# Designing a nanobody against a Rheinheimera HPt domain-containing protein

The target is an HPt domain-containing protein from Rheinheimera: MNKGPALRPLSNRPLLTVEAISLIYGESDAGLIIDTLKQFRAEALGYVIQIDKLWRTGAFDDITRYVHSLKTMAAMVGAERMARLCQVFERQLKTRDMVEAQRSYPVFEVVWAETLAEVDKCILADGEASSDAE

The starting nanobody, numbered sequentially along its chain: QVQLVESGGGLVQAGGSLRLSCTASGRTFDITDWAWFRQAPGKEREFLATVSLNDDEPYYMDSVKGRFTISRDKGKNTVYLQMDSLKPEDTAVYYCTALTIDPPIRVYWGQGTQVTVSS

Structure prediction before any mutation:
Amino acid sequence: MNKGPALRPLSNRPLLTVEAISLIYGESDAGLIIDTLKQFRAEALGYVIQIDKLWRTGAFDDITRYVHSLKTMAAMVGAERMARLCQVFERQLKTRDMVEAQRSYPVFEVVWAETLAEVDKCILADGEASSDAE
Amino acid sequence: QVQLVESGGGLVQAGGSLRLSCTASGRTFDITDWAWFRQAPGKEREFLATVSLNDDEPYYMDSVKGRFTISRDKGKNTVYLQMDSLKPEDTAVYYCTALTIDPPIRVYWGQGTQVTVSS
């Protein structure tokens, strides 16, 4: 069933908007922005690995806290598509709407992979230039 | 298919050190990240550290920062966790994980290795 606009706007949201880091953290130094992305990448990876384990073992009641944390972390670094998806997925889990949660999980996997790839592009590009040789 | 085998666990006195190893076999060329977790009796599984294979950049959670070091063997499919200044609260089963980024994302887990720190 198409539930209206809850999941449809995901394709309208950017995968990563690094300018949000400047607005949220008050930081415009490119080096510090990249350090923030590195921190996000590592911590979010840990949460995604935990979510995957809990999902595959059917421990659905335990997933919500990790999805909530991931939503917040994604929002704080401008990973808007991931943040919106986590918001929808968290609500489905909390209300035990498991039919919709089952539909959302493959989308979560894809959006995470795309978000990770975009973050890695930003980090690798800056890492090549950040030796103070720019 | 990736299979992970941890080794190096055991009994150690508080203040001591251990080095855990985790070796991957199978279709390992897609692995992009390694991570270590632990689970103490009656507690939730805890994320400890990760390293990206793309740039060998390690990252640590606060609970182990400064005491634990994640590294990997260049040219091998092996990741290590060097654990120094061990405390009784570090007693847990330690798990290695590997991540591939091809959708669907694949997360592989080892069977775990027991670390026991006596006071």

Every structure and every effect on binding described here is predicted by computer, and none has been measured.

## CDR1 and CDR2 against the target's helices

The binder's N54, in CDR2, only grazes the target's D120. What happens when N54D turns its amide into an acid? The predicted effect is strongly negative, and the design has no reliable pose. Aspartate is almost the same size as asparagine, so the likely cause is repulsion between the new charge and D120.

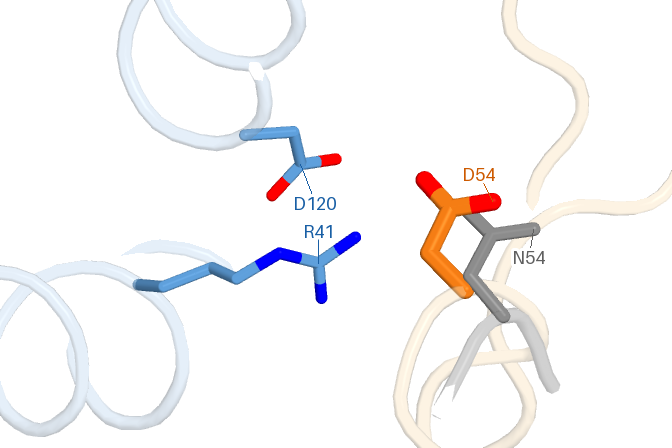
N54D near the target's R41 and D120; in the close-ups, the old side chain is gray, the new one orange and the target's residues blue. Each close-up shows one of several predicted models, with close polar atoms joined by dashes; some don't hold up in repeat predictions, and the text doesn't count them.

Also in CDR2, E57 lies against the target's K38 and forms a salt bridge with it. How does E57D, with the same charge on a shorter side chain, compare? Its predicted effect is negative, with no dependable placement on the target. Being one methylene shorter, aspartate may struggle to reach the lysine.

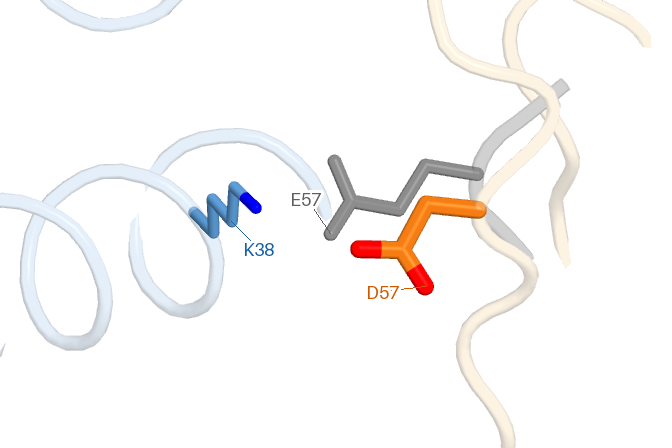
E57D beside the target's K38.

In CDR1, D33 makes a salt bridge with the target's R41 and rests on its L45. What comes of placing a large aromatic ring here with D33W? The predicted effect is negative by a wide margin, and no convincing complex emerges. Tryptophan cannot balance the arginine's charge, and it may also be too bulky for the space.

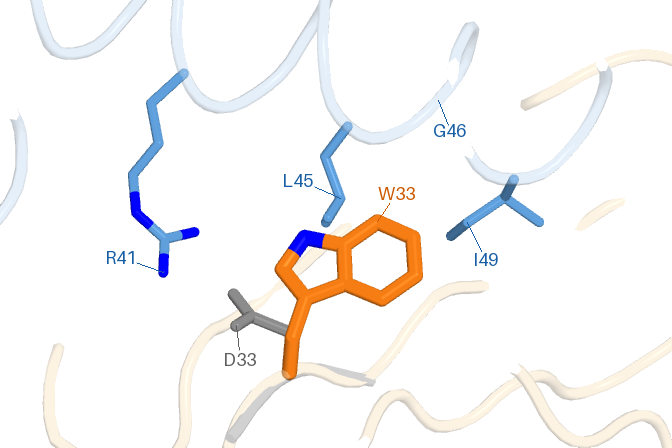
D33W laid onto the earlier design's pose, with the target's R41, L45, G46 and I49.

What does E57G do, replacing the glutamate paired with the target's K38 by the most flexible residue? It has a large negative predicted effect and leaves the pose uncertain. Glycine offers neither charge nor a side chain to lean on the lysine, and it may loosen CDR2 as well.

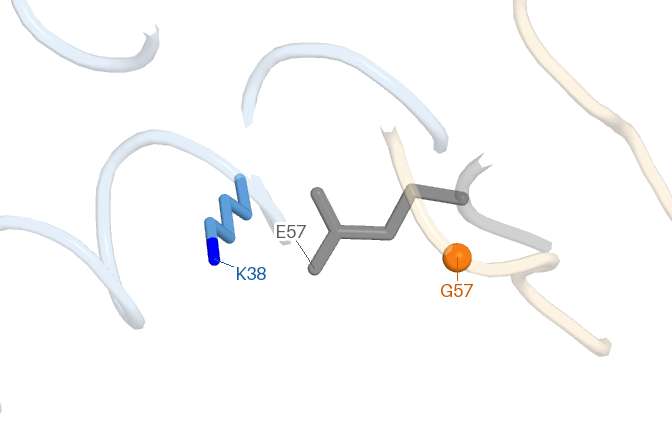
E57G laid onto the earlier design's pose, with the target's K38.

The ring of Y59, in CDR2, lies across the target's Q39, A42 and E43. How does a small polar residue fare on that surface in Y59N? The predicted effect is strongly negative, with no trustworthy pose. Asparagine is probably too short to cover the stretch of helix that the ring spans.

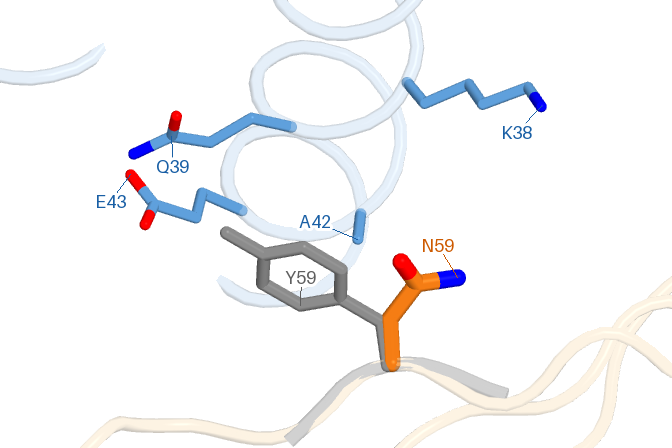
Y59N laid onto the earlier design's pose, with the target's K38, Q39, A42 and E43.

The template, meaning the best design so far, is still the starting sequence, with N54 just brushing the target's D120. What if N54V makes that position nonpolar? Here the predicted effect is positive. Valine settles against the target's D120, I123 and L124, and the latter two suggest why: they offer a hydrophobic surface that suits valine better than an amide. This design becomes the template.

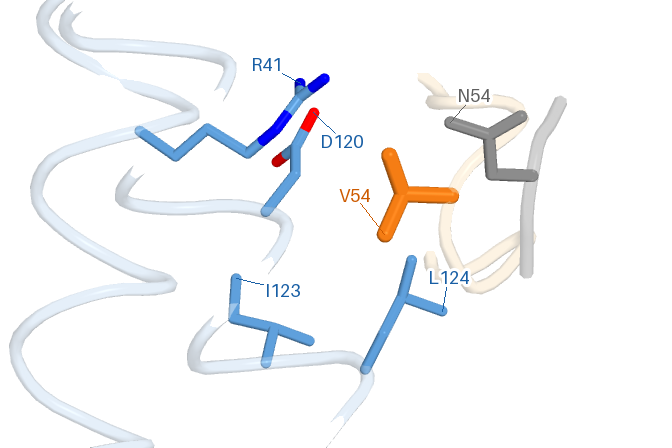
N54V with the target's R41, D120, I123 and L124.

V54 now touches the target's D120, I123 and L124. What follows when V54E brings in an acid with more reach than aspartate? The predicted effect is sharply negative, and the binder cannot be placed with confidence. Both acids have now fared badly here, which fits repulsion from D120 and a poor match to the hydrophobic residues beside it.

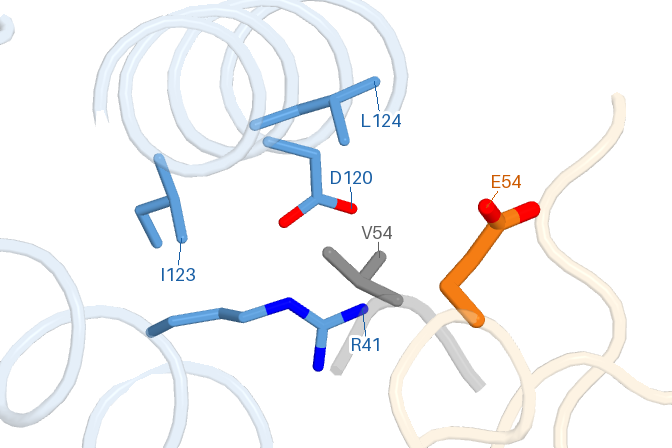
V54E with the target's R41, D120, I123 and L124.

## CDR3 and CDR2 around the target's W112 and R41

In the template, I105 of CDR3 sits against the target's E109 and W112. What is the result of trimming one carbon with I105V? A negative effect is predicted, and the pose is no longer well defined. The shorter side chain presumably covers less of the tryptophan.

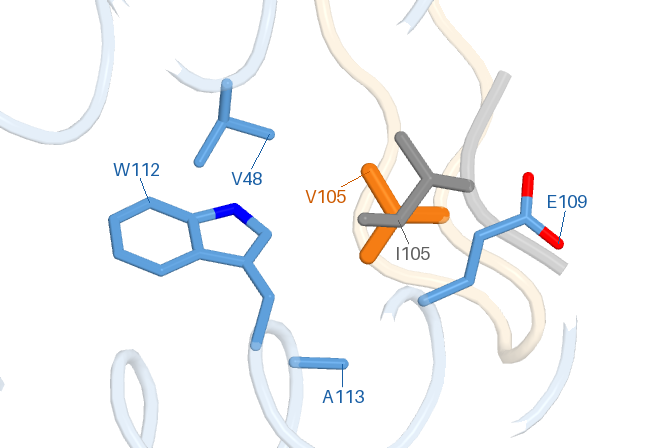
I105V with the target's V48, E109, W112 and A113.

The binder's S52, in CDR2, makes only glancing contact with the target's R41, while I105 still meets its E109 and W112. How do a long basic residue and a differently branched hydrophobe work together in S52K/I105L? The predicted effect is strongly positive, and both substitutions enter the template.

K52 lies along R41. L105 keeps the contacts with E109 and W112 and adds a backbone-to-backbone hydrogen bond with E109. Elsewhere, the binder's R106 gains a salt bridge to E109, and its L99 reaches the target's I49. Leucine branches farther from the backbone than isoleucine, which may let CDR3 sit closer, and lysine's methylenes can pack against arginine despite the shared charge. This design alone cannot divide the credit.

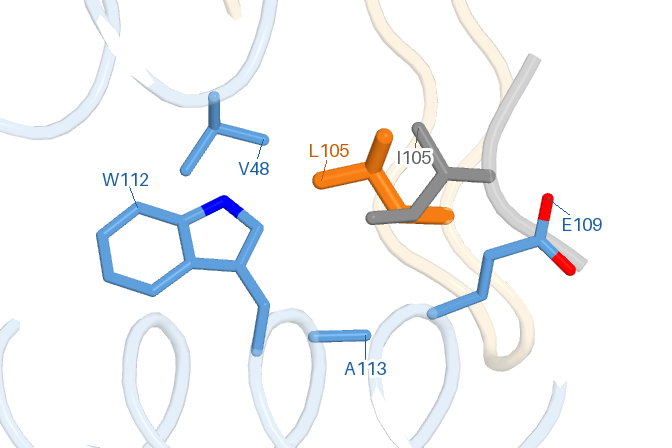
The I105L substitution of S52K/I105L, with the target's V48, E109, W112 and A113.

I101, in CDR3, rests on the target's L116. What does a larger, aromatic side chain bring in I101F? Its predicted effect is negative. The ring touches both A113 and L116 on the target, while the binder's V54 leaves the target's D120, its D55 loses a salt bridge to the target's K38, and its K52 comes near the positive charge of R41. The bulk may nudge the binder out of position, though these shifts do not establish a cause.

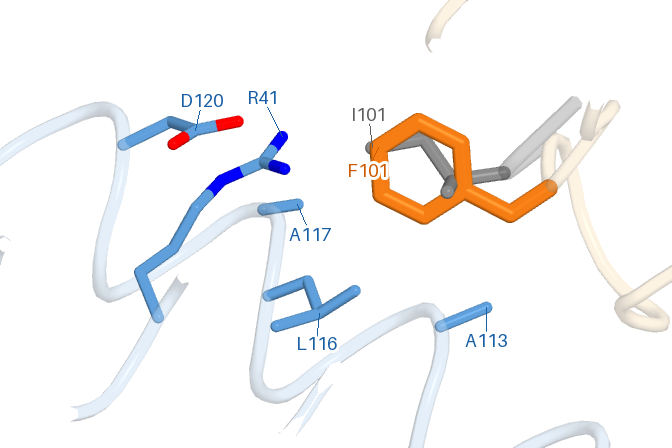
I101F with the target's R41, A113, L116, A117 and D120.

## The CDR2 face from the target's K38 to D120

The binder's E57 still holds its salt bridge with the target's K38. What changes when E57Q keeps the length but removes the charge? The predicted effect comes out negative. Glutamine hardly meets K38, and the binder's D55 loses its bridge to that lysine too. Taken with aspartate and glycine, this suggests that the position needs both negative charge and glutamate's reach.

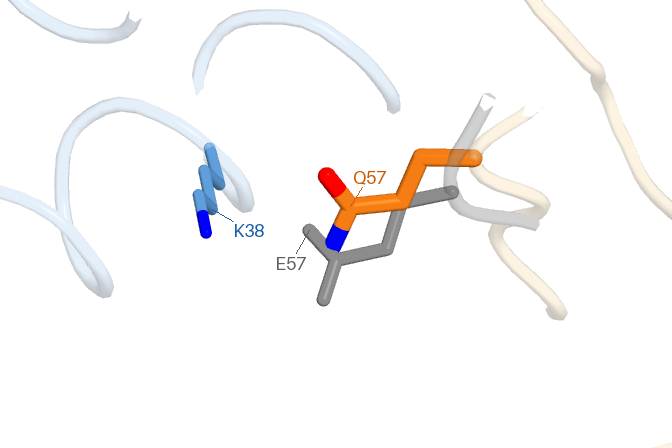
E57Q beside the target's K38.

In this template, V54 touches the target's D120, while Y59 lies on its A42 and E43 and hydrogen bonds to E43. What happens if V54A/Y59W shrinks one and enlarges the other? Together they have a negative predicted effect. A54 keeps no consistent contact, and W59 covers the target's Q39 and A42 without the bond to E43. The binder's K52 gains a salt bridge to D120, but its D55 and R106 lose theirs. Lost packing and the lost hydrogen bond are both plausible causes, and neither substitution can be blamed alone.

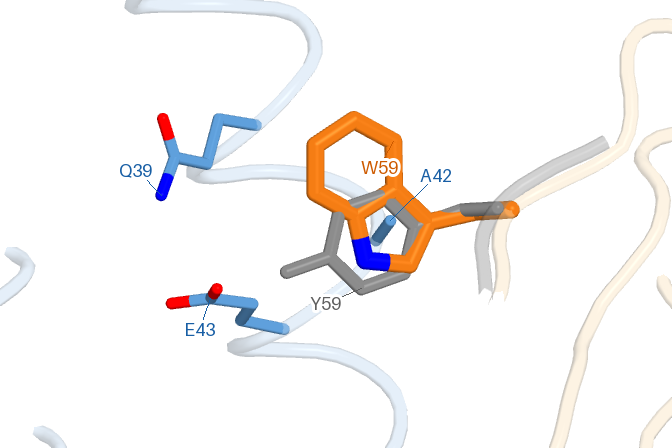
The Y59W substitution of V54A/Y59W, with the target's Q39, A42 and E43.

## CDR3 along the target's E109 to L116, and position 59 of CDR2

L105 packs against the target's E109 and W112, and its backbone bonds to that of E109. What does L105I show by restoring isoleucine while K52 stays? The predicted effect is negative. Isoleucine touches the same target residues, but the backbone hydrogen bond is gone. Leucine therefore contributes in its own right, perhaps because branching next to the backbone, as in isoleucine and valine, hinders the loop's fit.

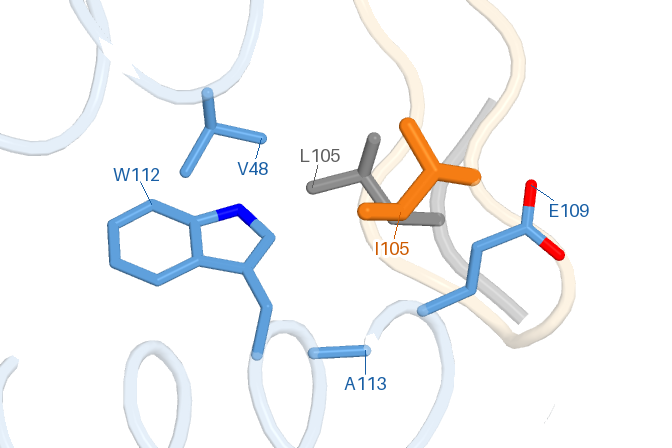
L105I with the target's V48, E109, W112 and A113.

P103, in CDR3, leans on the target's A113. How does the loop respond when P103N exchanges the rigid ring for a polar side chain? The prediction is of a negative effect. Asparagine finds no lasting partner, and the binder's L105 loses its backbone bond with the target's E109. Proline may help hold the loop in a shape that presents its neighbors to the helix.

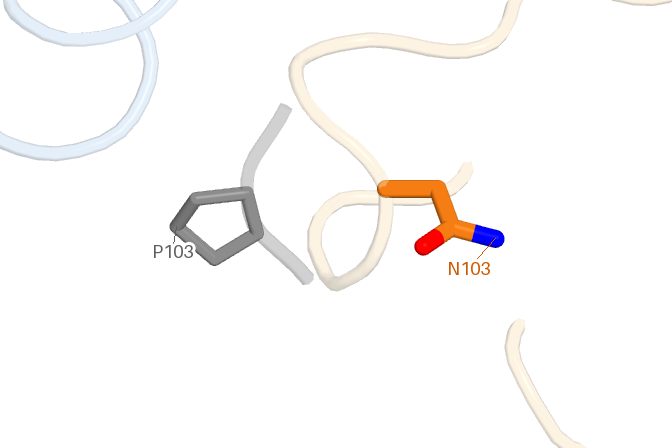
P103N, with the old binder laid onto the new pose and no target residue close enough to be drawn.

The binder's Y59 covers the target's A42 and E43 and hydrogen bonds to the latter. What does Y59N do now that the template carries K52, V54 and L105? Once again the predicted effect is strongly negative, with no reliable pose. The gains elsewhere apparently cannot make up for the missing tyrosine.

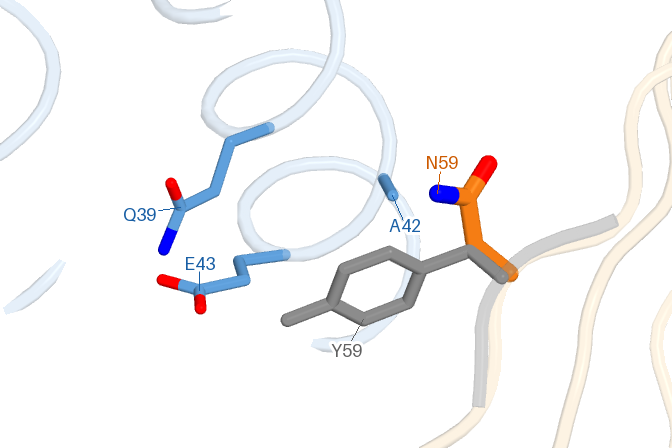
Y59N with the target's Q39, A42 and E43.

With Y59 on the target's A42 and E43, and L105 on its E109 and W112, how does Y59P/L105T fare? A large negative effect is predicted, and no credible complex forms. Proline removes the aromatic surface and could distort the backbone, while threonine is short, polar and branched close to the main chain. Either could be responsible, as could both.

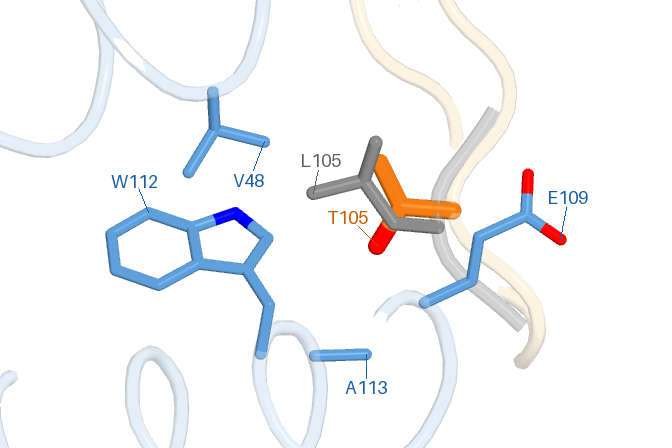
The L105T substitution of Y59P/L105T, with the target's V48, E109, W112 and A113.

The binder's I101 remains against the target's L116. What comes of a smaller, partly polar side chain in I101T? The predicted effect is positive, and this design becomes the template. Threonine touches the target's A113 instead, the binder's L105 gains contact with the target's F108, and its Y59 picks up the target's Q39.

Since phenylalanine fared worse here, less bulk may let CDR3 settle more comfortably. The contacts explain this only partly: V54 leaves D120 and D55 loses its bridge to K38, just as with I101F, and the binder's P103 also leaves A113.

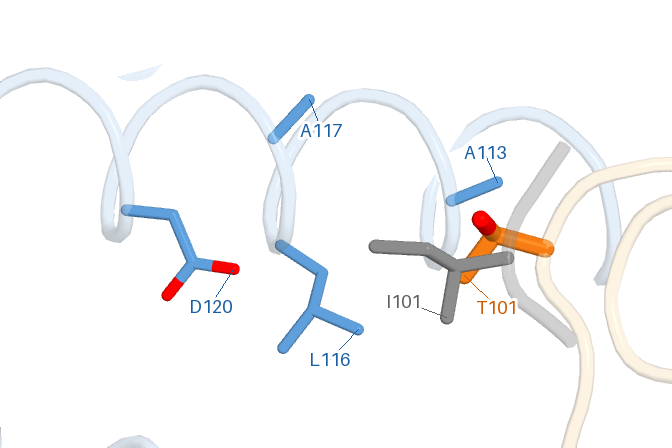
I101T with the target's A113, L116, A117 and D120.

## What the target asks of a binder

The best design overall carries S52K/N54V/I101T/I105L. Its predicted effect relative to the start is strongly positive, and its interface is modelled with confidence.

Its sequence is: QVQLVESGGGLVQAGGSLRLSCTASGRTFDITDWAWFRQAPGKEREFLATVKLVDDEPYYMDSVKGRFTISRDKGKNTVYLQMDSLKPEDTAVYYCTALTTDPPLRVYWGQGTQVTVSS

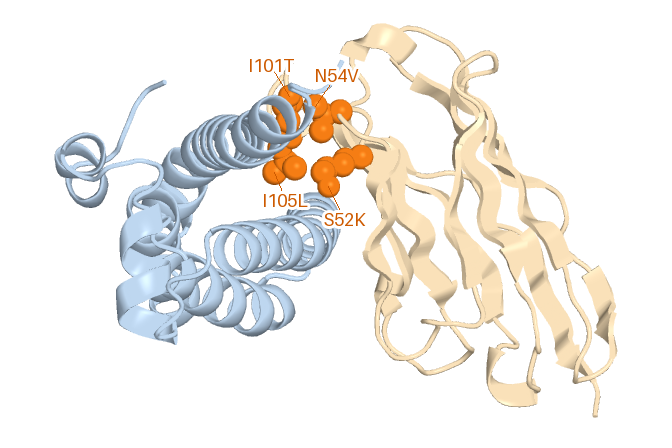
The final complex, with the target pale blue, the binder pale orange and the side chains that differ from the start as orange spheres.

Along the target's helix from K38 to L45, the predictions favor keeping the binder's D33 paired with R41, its E57 paired with K38, and its Y59 spread over Q39, A42 and E43. Near the target's L124, they favor a compact hydrophobe such as valine at binder position 54. Lysine at 52 packs against R41, although its separate contribution is unknown.

In CDR3, the predictions favor leucine at 105, nestled among the target's V48, D52, F108, E109 and W112, along with proline at 103 and a small threonine at 101 beside the target's A113. The binder's F37, F47, L99, V107 and W109 supply hydrophobic packing around the target's G46 and I49, but none was varied, so their importance is inferred from the modelled contacts alone.

On the binder, the predictions argue against acids at 54, tryptophan at 33, a shorter or uncharged residue at 57, asparagine at 59 or 103, a bulky ring at 101, and branching next to the backbone at 105.